Q: A valine sits among the charged and polar side chains of a helical patch on the DUF305 domain-containing protein from Sphingomonas. What does a 66-residue minibinder need to fit there?

The target is: MKFRTALLTAIAVSVSTGALAQTDGFASAMDAAMARMHGAMMTGYSSDPDRDFAKMMIPHHQGAIDMAEVELRFGKDERLRRLAQGIIVEQRQEIAVMQGILSEGGALPRHTGPTATGHPHHGDRP

The starting binder is: HVDISKMTDEEFREYMIPNFKENRDDLKIKLEAVKAKPGDSPEKKEEIAILEERIEIAEDLIAENE

Here is the predicted structure of the unmutated complex.
Amino acid sequence: MKFRTALLTAIAVSVSTGALAQTDGFASAMDAAMARMHGAMMTGYSSDPDRDFAKMMIPHHQGAIDMAEVELRFGKDERLRRLAQGIIVEQRQEIAVMQGILSEGGALPRHTGPTATGHPHHGDRP
Amino acid sequence: HVDISKMTDEEFREYMIPNFKENRDDLKIKLEAVKAKPGDSPEKKEEIAILEERIEIAEDLIAENE
């Protein structure tokens, strides 16, 4: 069976092998997403609350995206499916912002002025 | 910030398709980077499986809305 109509299953092979993600269970898939989120959020705290916020909120947002994707796999309410798609887009954009800030390694990441190299940003601390 | 609750179906599709295409493309790049790491740890295998699932969902969303 190489029909494109069955590609959903061929793709990840039972969804990703992750047999766990392939189960018939909405609950099982949601539990997996929550477990990944919680595990990734357990980073401990430092003396830099801005970096701690981003380090925790990135996996939190990824968890929300993962749960929205579970809704899109199992859900049938078009209003909730539409909301889930919006969640994916918005949270992915926020993840990218936070990742960019973290990757600057203590630079002043704010870019609100088109000014030159706009380094001195109030409120930011690497 | 876009308020999707007020979009028509056409506006929603026009907004979502390019976003999901970008997501798919970004995920494919990340998948290749993960595959290129040395070793075959359980963590690497799990990350690949998760990324492959996310790519498939993005592709399905593109197809449903195109």
């Amino acid at each position: 069976m190489k029909f494109r109509t069955a590609l959903l299953t061929a793709i990840a092979v039972s969804v990703s092998t992750g047999a766990l993600a392939q189960t018939d269970g909405f609950a099982s898939a949601m539990d997996a997403a929550m477990a990944r989120m919680h595990g990734a959020m357990m980073t401990g705290y430092s003396s830099d609350p801005d970096r701690d916020f981003a380090k925790m909120m990135i996996p939190h947002h990824q968890g929300a995206i993962d749960m929205a994707e579970v809704e899109l796999r199992f859900g049938k309410d078009e209003r909730l499916r539409r909301l889930a798609q919006g969640i994916i887009v918005e949270q992915r954009q926020e993840i990218a912002v936070m990742q960019g800030i973290l990757s600057e390694g203590g630079a002043l990441p704010r870019h609100t002025g088109p000014t030159a190299t706009g380094h001195p940003h109030h409120g930011d601390r690497p | 910030h876009v308020d999707i609750s007020k979009m028509t179906d056409e506006e929603f599709r026009e907004y979502m398709i390019p976003n999901f295409k970008e997501n798919r493309d970004d995920l494919k790049i990340k998948l290749e980077a993960v595959k290129a790491k040395p070793g075959d740890s359980p963590e690497k295998k799990e990350e690949i499986a998760i990324l492959e699932e996310r790519i498939e969902i993005a592709e399905d969303l593109i197809a449903e809305n195109e």

A: The binder covers that patch with two helices and a leading loop. All structures and binding effects here come from computed models of the complex, not from measurements.

Q: The binder's Asn23, in helix 1, rests against the target's Arg92. What does Asn23→Tyr do?

A: It is predicted to strengthen binding, so this mutant becomes the incumbent, the design that further swaps build on. Tyr23 keeps the old contact, reaches the target's Ile88 and hydrogen-bonds to its Glu69. A ring tipped with a hydroxyl probably suits a spot that mixes nonpolar surface with an acid.

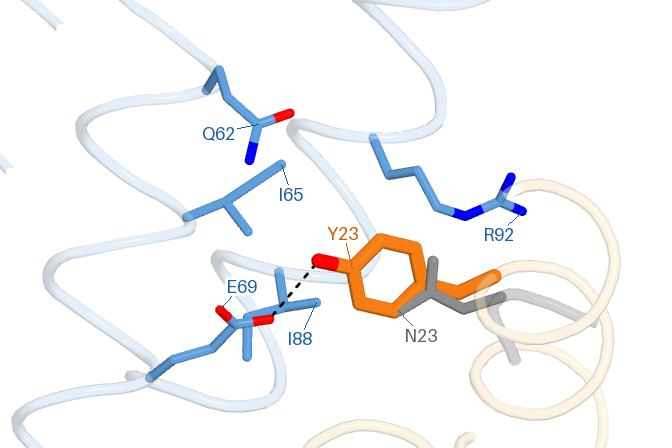
Asn23→Tyr, with the old side chain gray, the new one orange and target residues, including Glu69, Ile88 and Arg92, blue. In every panel, a dashed line is a polar contact in that particular model; the text counts only contacts that most of the models share.

Q: Binder Asn19 touches target Val89 and hydrogen-bonds to Gln93, while binder Ile50 meets target Arg36. What about Asn19→Trp with Ile50→Lys?

A: The pair ranks far lower, with no reliable placement on the target. Tryptophan may be too bulky, or lysine may repel the arginine, but the two effects cannot be separated.

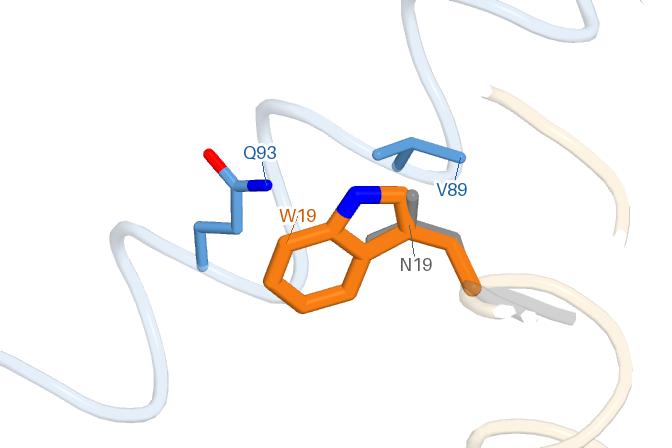
Asn19→Trp beside target Val89 and Gln93.

Q: And Asn19→Asp alone, facing the same target Val89 and Gln93?

A: That is computed to be unfavorable, and the docking is again uncertain. Aspartate has nearly the same shape, so the added charge or the missing amide donor is the likely cost.

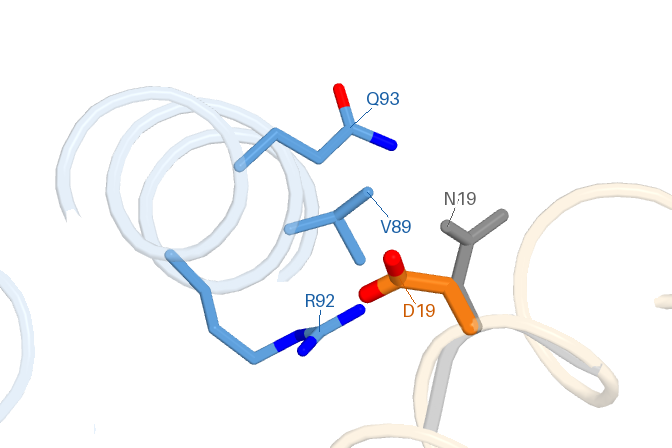
Asn19→Asp, overlaid on the earlier pose, with target Val89, Arg92 and Gln93.

Q: The binder's Phe20 lies across the target's Gln85, Ile88 and Val89. How does Phe20→Leu fare?

A: It ranks about level, and the incumbent stays. Leucine reaches only the valine, which suggests the ring's other contacts add little.

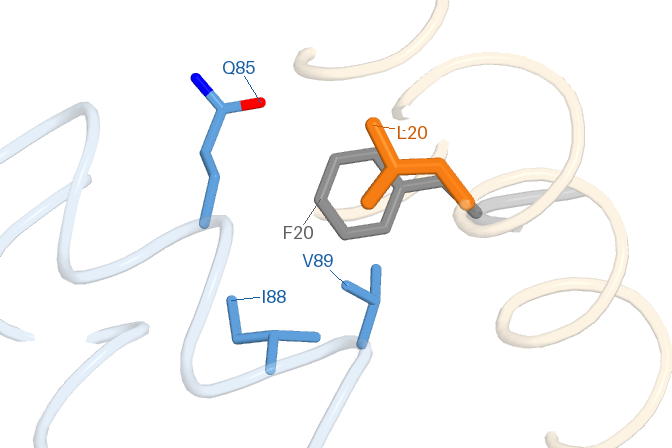
Phe20→Leu facing target Gln85, Ile88 and Val89.

Q: Another binder ring, Phe12, leans on target Arg82 and Gln85. What happens with Phe12→Val?

A: It is predicted to weaken binding greatly, and no dependable complex emerges. A short, branched valine probably cannot cover the surface the ring does, and it is also less suited to a helix.

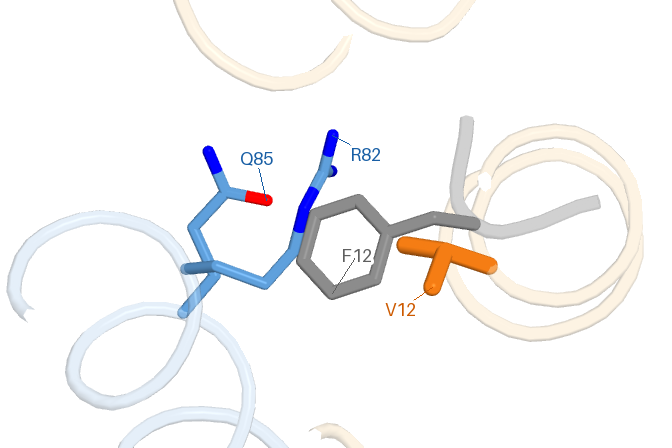
Phe12→Val next to target Arg82 and Gln85.

Q: Binder Tyr15 touches target Val89, and binder Asn65 hydrogen-bonds to target Gln85. What of Tyr15→Leu plus Asn65→Thr?

A: This mutant ranks far below the incumbent. Its position on the target is too uncertain to read contacts from, and either swap or both could be responsible.

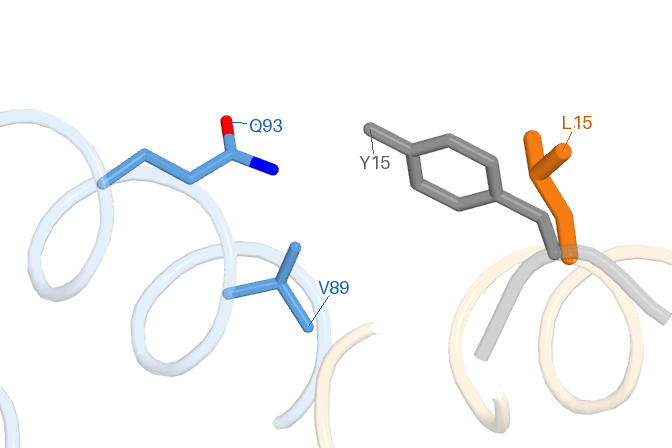
Tyr15→Leu, superimposed on the earlier pose, with target Val89 and Gln93.

Q: In helix 2, the binder's Arg54 touches the target's Gln62, forms a salt bridge with its Asp66 and sits near its Arg36. What does Arg54→Lys change?

A: The swap is computed to be favorable and is kept. Lys54 bridges to both Asp66 and Glu69 of the target, and the close approach to Arg36 is gone. Better placement of the positive charge is the likely gain. Elsewhere, binder Ile57 picks up target Leu72, while binder Glu22 loses a salt bridge to target Arg92.

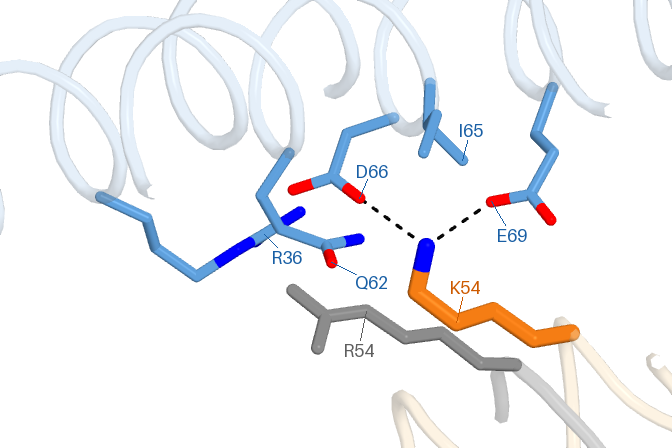
Arg54→Lys among target Arg36, Gln62, Asp66 and Glu69.

Q: The binder's Tyr23 now contacts target Glu69, Ile88 and Arg92. How does Tyr23→Asp compare?

A: It ranks lower. Aspartate forms a salt bridge with the arginine but gives up the other two partners, and helix 2 loses some packing. The charge pair apparently cannot replace the ring's reach.

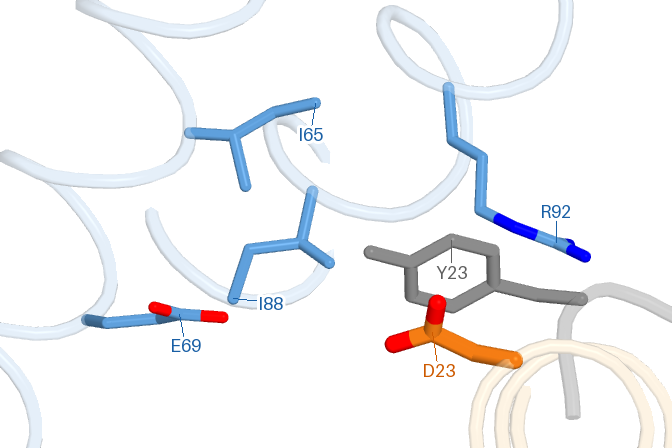
Tyr23→Asp with target Glu69, Ile88 and Arg92.

Q: Binder Met16 sits against target Gln85 and Val89. What follows from Met16→Ala?

A: Predicted binding is essentially unchanged, so methionine stays. Alanine only grazes the valine and helix 2 sheds some contacts, but the binder's Ile4 and Phe12 settle against target Gly86, which may compensate.

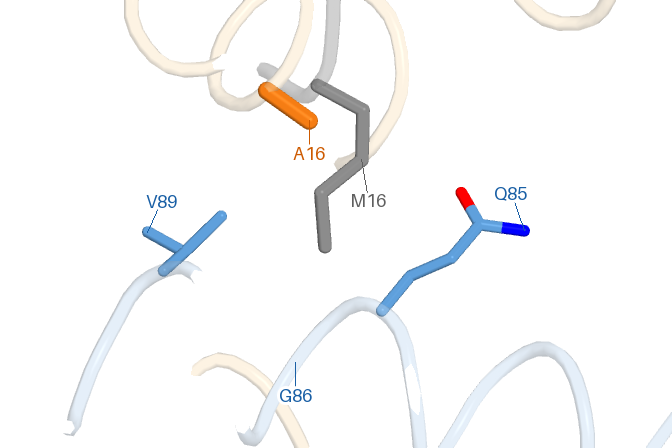
Met16→Ala opposite target Gln85, Gly86 and Val89.

Q: In the binder's loop, Ile4 brushes target Arg82 and Gly86, and Thr8 has no lasting partner. What about Ile4→Thr with Thr8→Ser?

A: Together they rank higher, and both enter the incumbent. Thr4 makes backbone hydrogen bonds with target Arg82 and Glu90, plus a further hydrogen bond to Glu90, while Ser8 just skims the arginine. Binder His1 also meets target Glu94, though binder Asp3 comes near the like-charged Glu90. A better anchored loop is plausible, but neither swap can be credited alone.

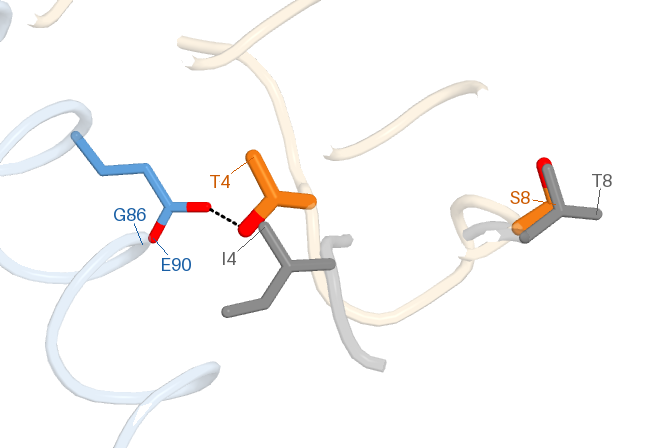
Ile4→Thr and Thr8→Ser, with the old binder laid onto the new pose, near target Gly86 and Glu90.

Q: Binder Phe20 still covers target Gln85, Ile88 and Val89. What if Phe20→Gly removes the side chain?

A: The result is computed to be roughly neutral, and the swap is not adopted. Glycine hardly reaches the valine and some packing is lost elsewhere, but binder Glu22 regains target Arg92 and binder Thr4 meets target Gly86. As with leucine, the ring looks dispensable despite its central position.

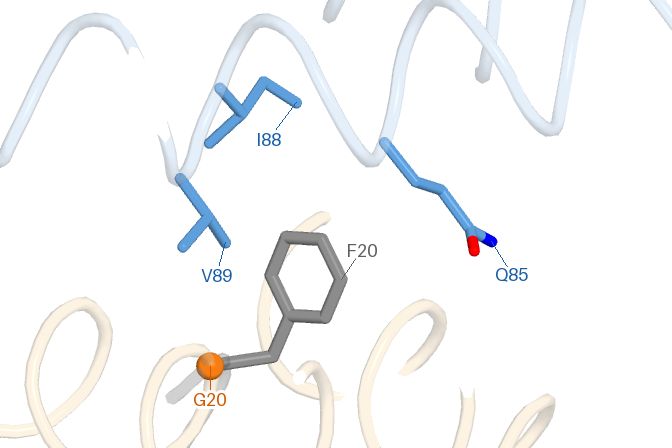
Phe20→Gly across from target Gln85, Ile88 and Val89.

Q: Phe12→Tyr adds a hydroxyl to the binder ring that touches target Arg82 and Gln85. What is the effect?

A: Binding is predicted to weaken. Tyr12 stays on the arginine and hydrogen-bonds to the glutamine instead of packing against it, while binder Thr4 loses its backbone hydrogen bonds. Accommodating the hydroxyl may displace the loop.

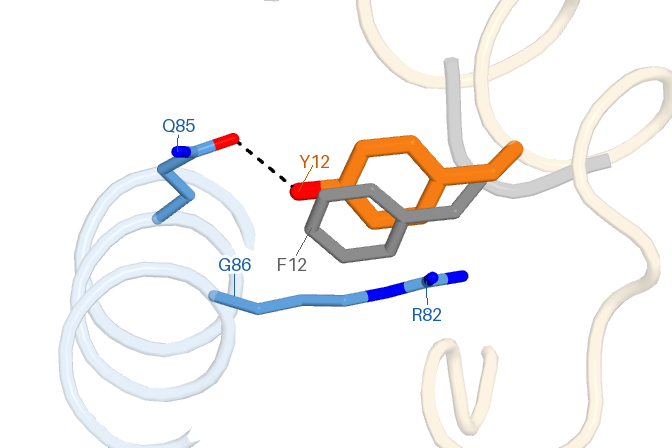
Phe12→Tyr beside target Arg82, Gln85 and Gly86.

Q: Binder Tyr23 spans target Glu69, Ile88 and Arg92, and binder Leu61 touches target Leu72 and Gln85. How do Tyr23→Lys and Leu61→Tyr do together?

A: They are computed to be strongly unfavorable, with no trustworthy arrangement of the complex. Lysine near the arginine could be repelled, and a ring replacing leucine could crowd the interface, but both are conjecture.

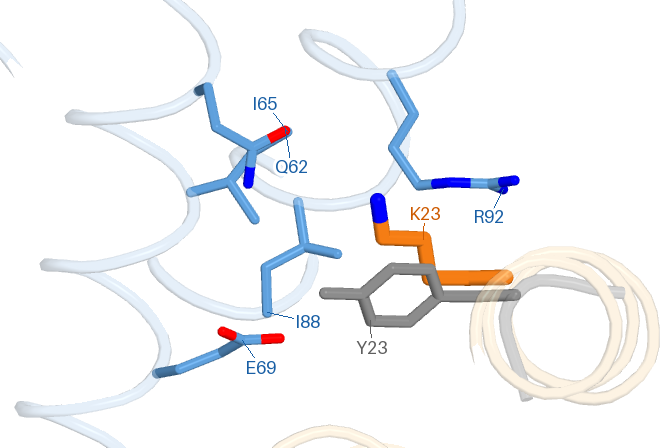
Tyr23→Lys, overlaid on the earlier pose, with target Glu69, Ile88 and Arg92.

Q: In this incumbent, binder Asn19 simply rests on target Val89. What does Asn19→Val give?

A: A mutant that ranks lower. The local contact survives, but binder His1 leaves target Glu94, and binder Asn65 loses its hydrogen bond to target Gln85. The contacts at the swapped position do not explain the drop.

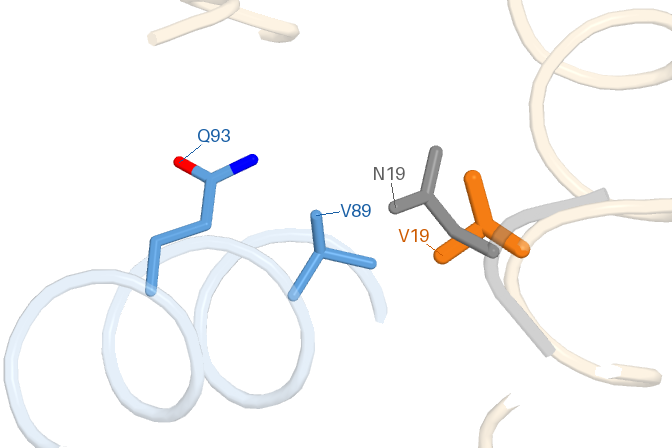
Asn19→Val near target Val89 and Gln93.

Q: Suppose Tyr23→Gln comes with Glu64→Asp. The tyrosine holds target Glu69, Ile88 and Arg92, and the glutamate pairs with target Arg81.

A: That combination is predicted to weaken binding. Binder Gln23 keeps the hydrogen bond to target Glu69 and the contact with Arg92, but no longer packs against Glu69 or Ile88. The shorter Asp64 on the binder loses the salt bridge. Either loss could matter.

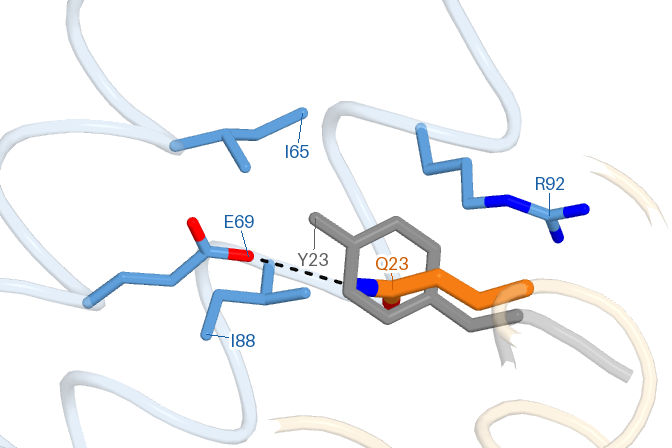
Tyr23→Gln facing target Glu69, Ile88 and Arg92.

Q: And Tyr23→Glu alone, replacing the ring amid those same three target residues?

A: It ranks far lower. Glutamate pairs with target Arg92, but loses Ile88 and brings its charge close to the target's Glu69. That repulsion, not seen with the shorter aspartate, probably adds to the cost of losing the ring.

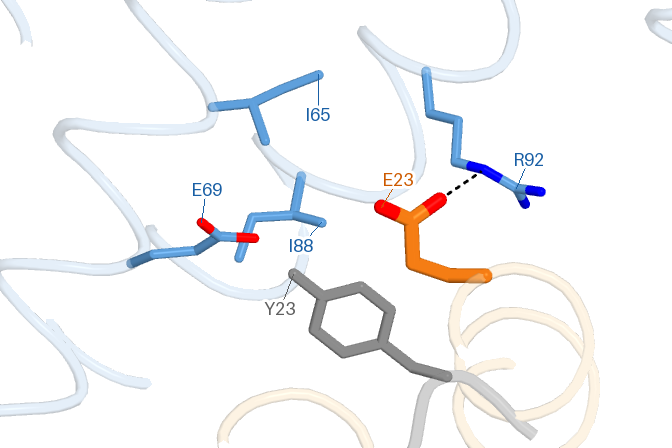
Tyr23→Glu among target Glu69, Ile88 and Arg92.

Q: Near the binder's C-terminus, Asn65 hydrogen-bonds to target Gln85. What about Asn65→Lys?

A: It is predicted to strengthen binding and joins the incumbent. Lys65 bonds to the same glutamine, while binder Leu61 loses target Leu72 and binder Glu64 loses target Arg81. These contacts do not account for the gain, though lysine's greater liking for helices may contribute.

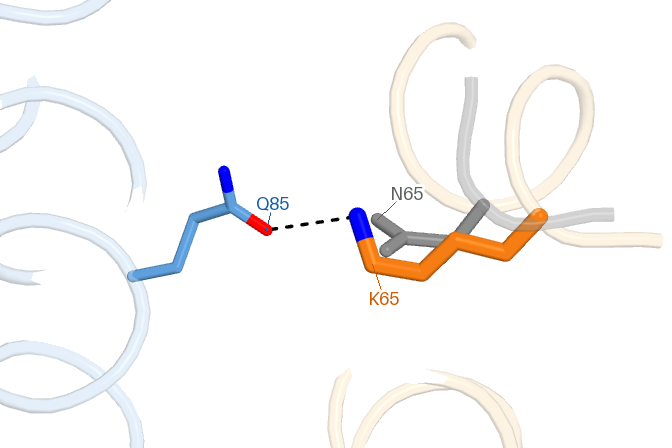
Asn65→Lys beside target Gln85.

Q: Binder Ile57 nestles against target Glu69, Leu72 and Arg73. How does Ile57→Met fare?

A: It is computed to be unfavorable, although methionine touches the same three residues. The contacts offer no explanation; perhaps the more flexible chain costs more to hold in place.

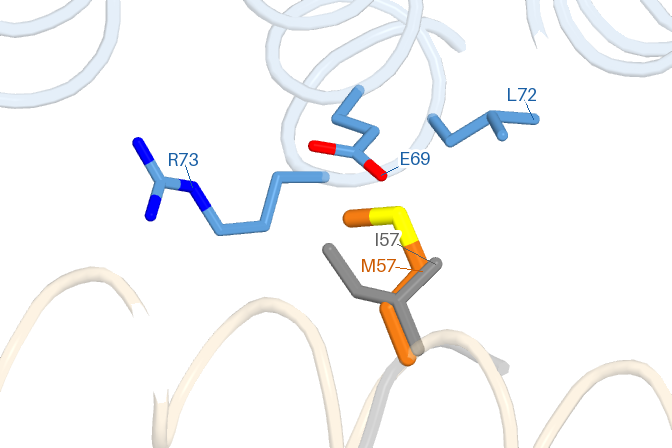
Ile57→Met against target Glu69, Leu72 and Arg73.

Q: The binder's Tyr15 and Met16 both touch target Val89, and the tyrosine hydrogen-bonds to target Gln93. What do Tyr15→Ser and Met16→Leu do?

A: The mutant ranks lower. Leu16 contacts target Gln85 and Val89, but Ser15 has no stable partner, and binder Thr4 loses its hydrogen bonds to target Glu90. Since alanine is tolerated at position 16, the missing tyrosine is a reasonable suspect, but its effect is not isolated.

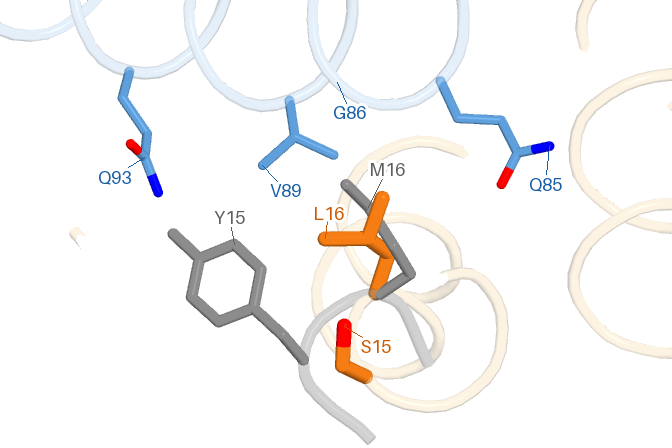
Tyr15→Ser and Met16→Leu with target Gln85, Gly86, Val89 and Gln93.

Q: Which design ranks highest overall?

A: The one carrying Ile4→Thr, Thr8→Ser, Asn23→Tyr, Arg54→Lys and Asn65→Lys. It ranks far above the start, and its interface is predicted with confidence.

Its sequence is: HVDTSKMSDEEFREYMIPNFKEYRDDLKIKLEAVKAKPGDSPEKKEEIAILEEKIEIAEDLIAEKE

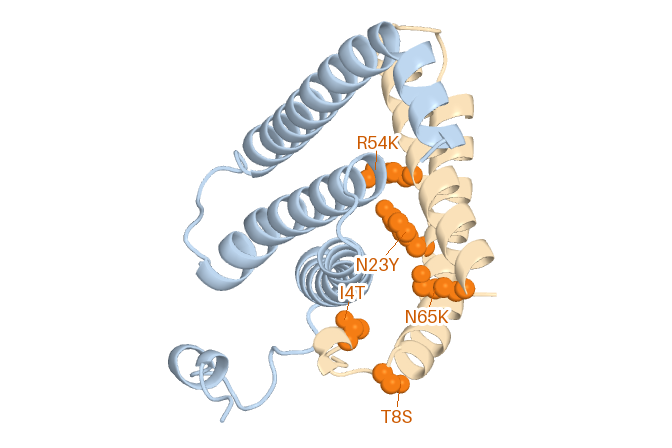
The final complex, with the target pale blue, the binder pale orange and side chains that differ from the start as orange spheres.

Q: So what does this target want from a binder?

A: On helix 1, the predictions favor tyrosine at position 23, spanning target Ile88 and Arg92 and bonding to Glu69, and phenylalanine at 12, against target Arg82 and Gln85. Around target Val89 they favor asparagine at 19 and, on the evidence of paired swaps only, tyrosine at 15. Positions 16 and 20 each tolerate a much smaller residue.

On helix 2, they favor lysine at 54 between target Asp66 and Glu69, isoleucine over methionine at 57, and lysine at 65 by target Gln85. In the loop, they prefer threonine at 4, bonded to target Arg82 and Glu90, together with serine at 8.

They argue against an acid at binder position 23, especially glutamate, against valine or tyrosine at 12, and against aspartate or valine at 19. In these models, a new salt bridge or hydrogen bond is no guarantee of a gain when it displaces existing packing.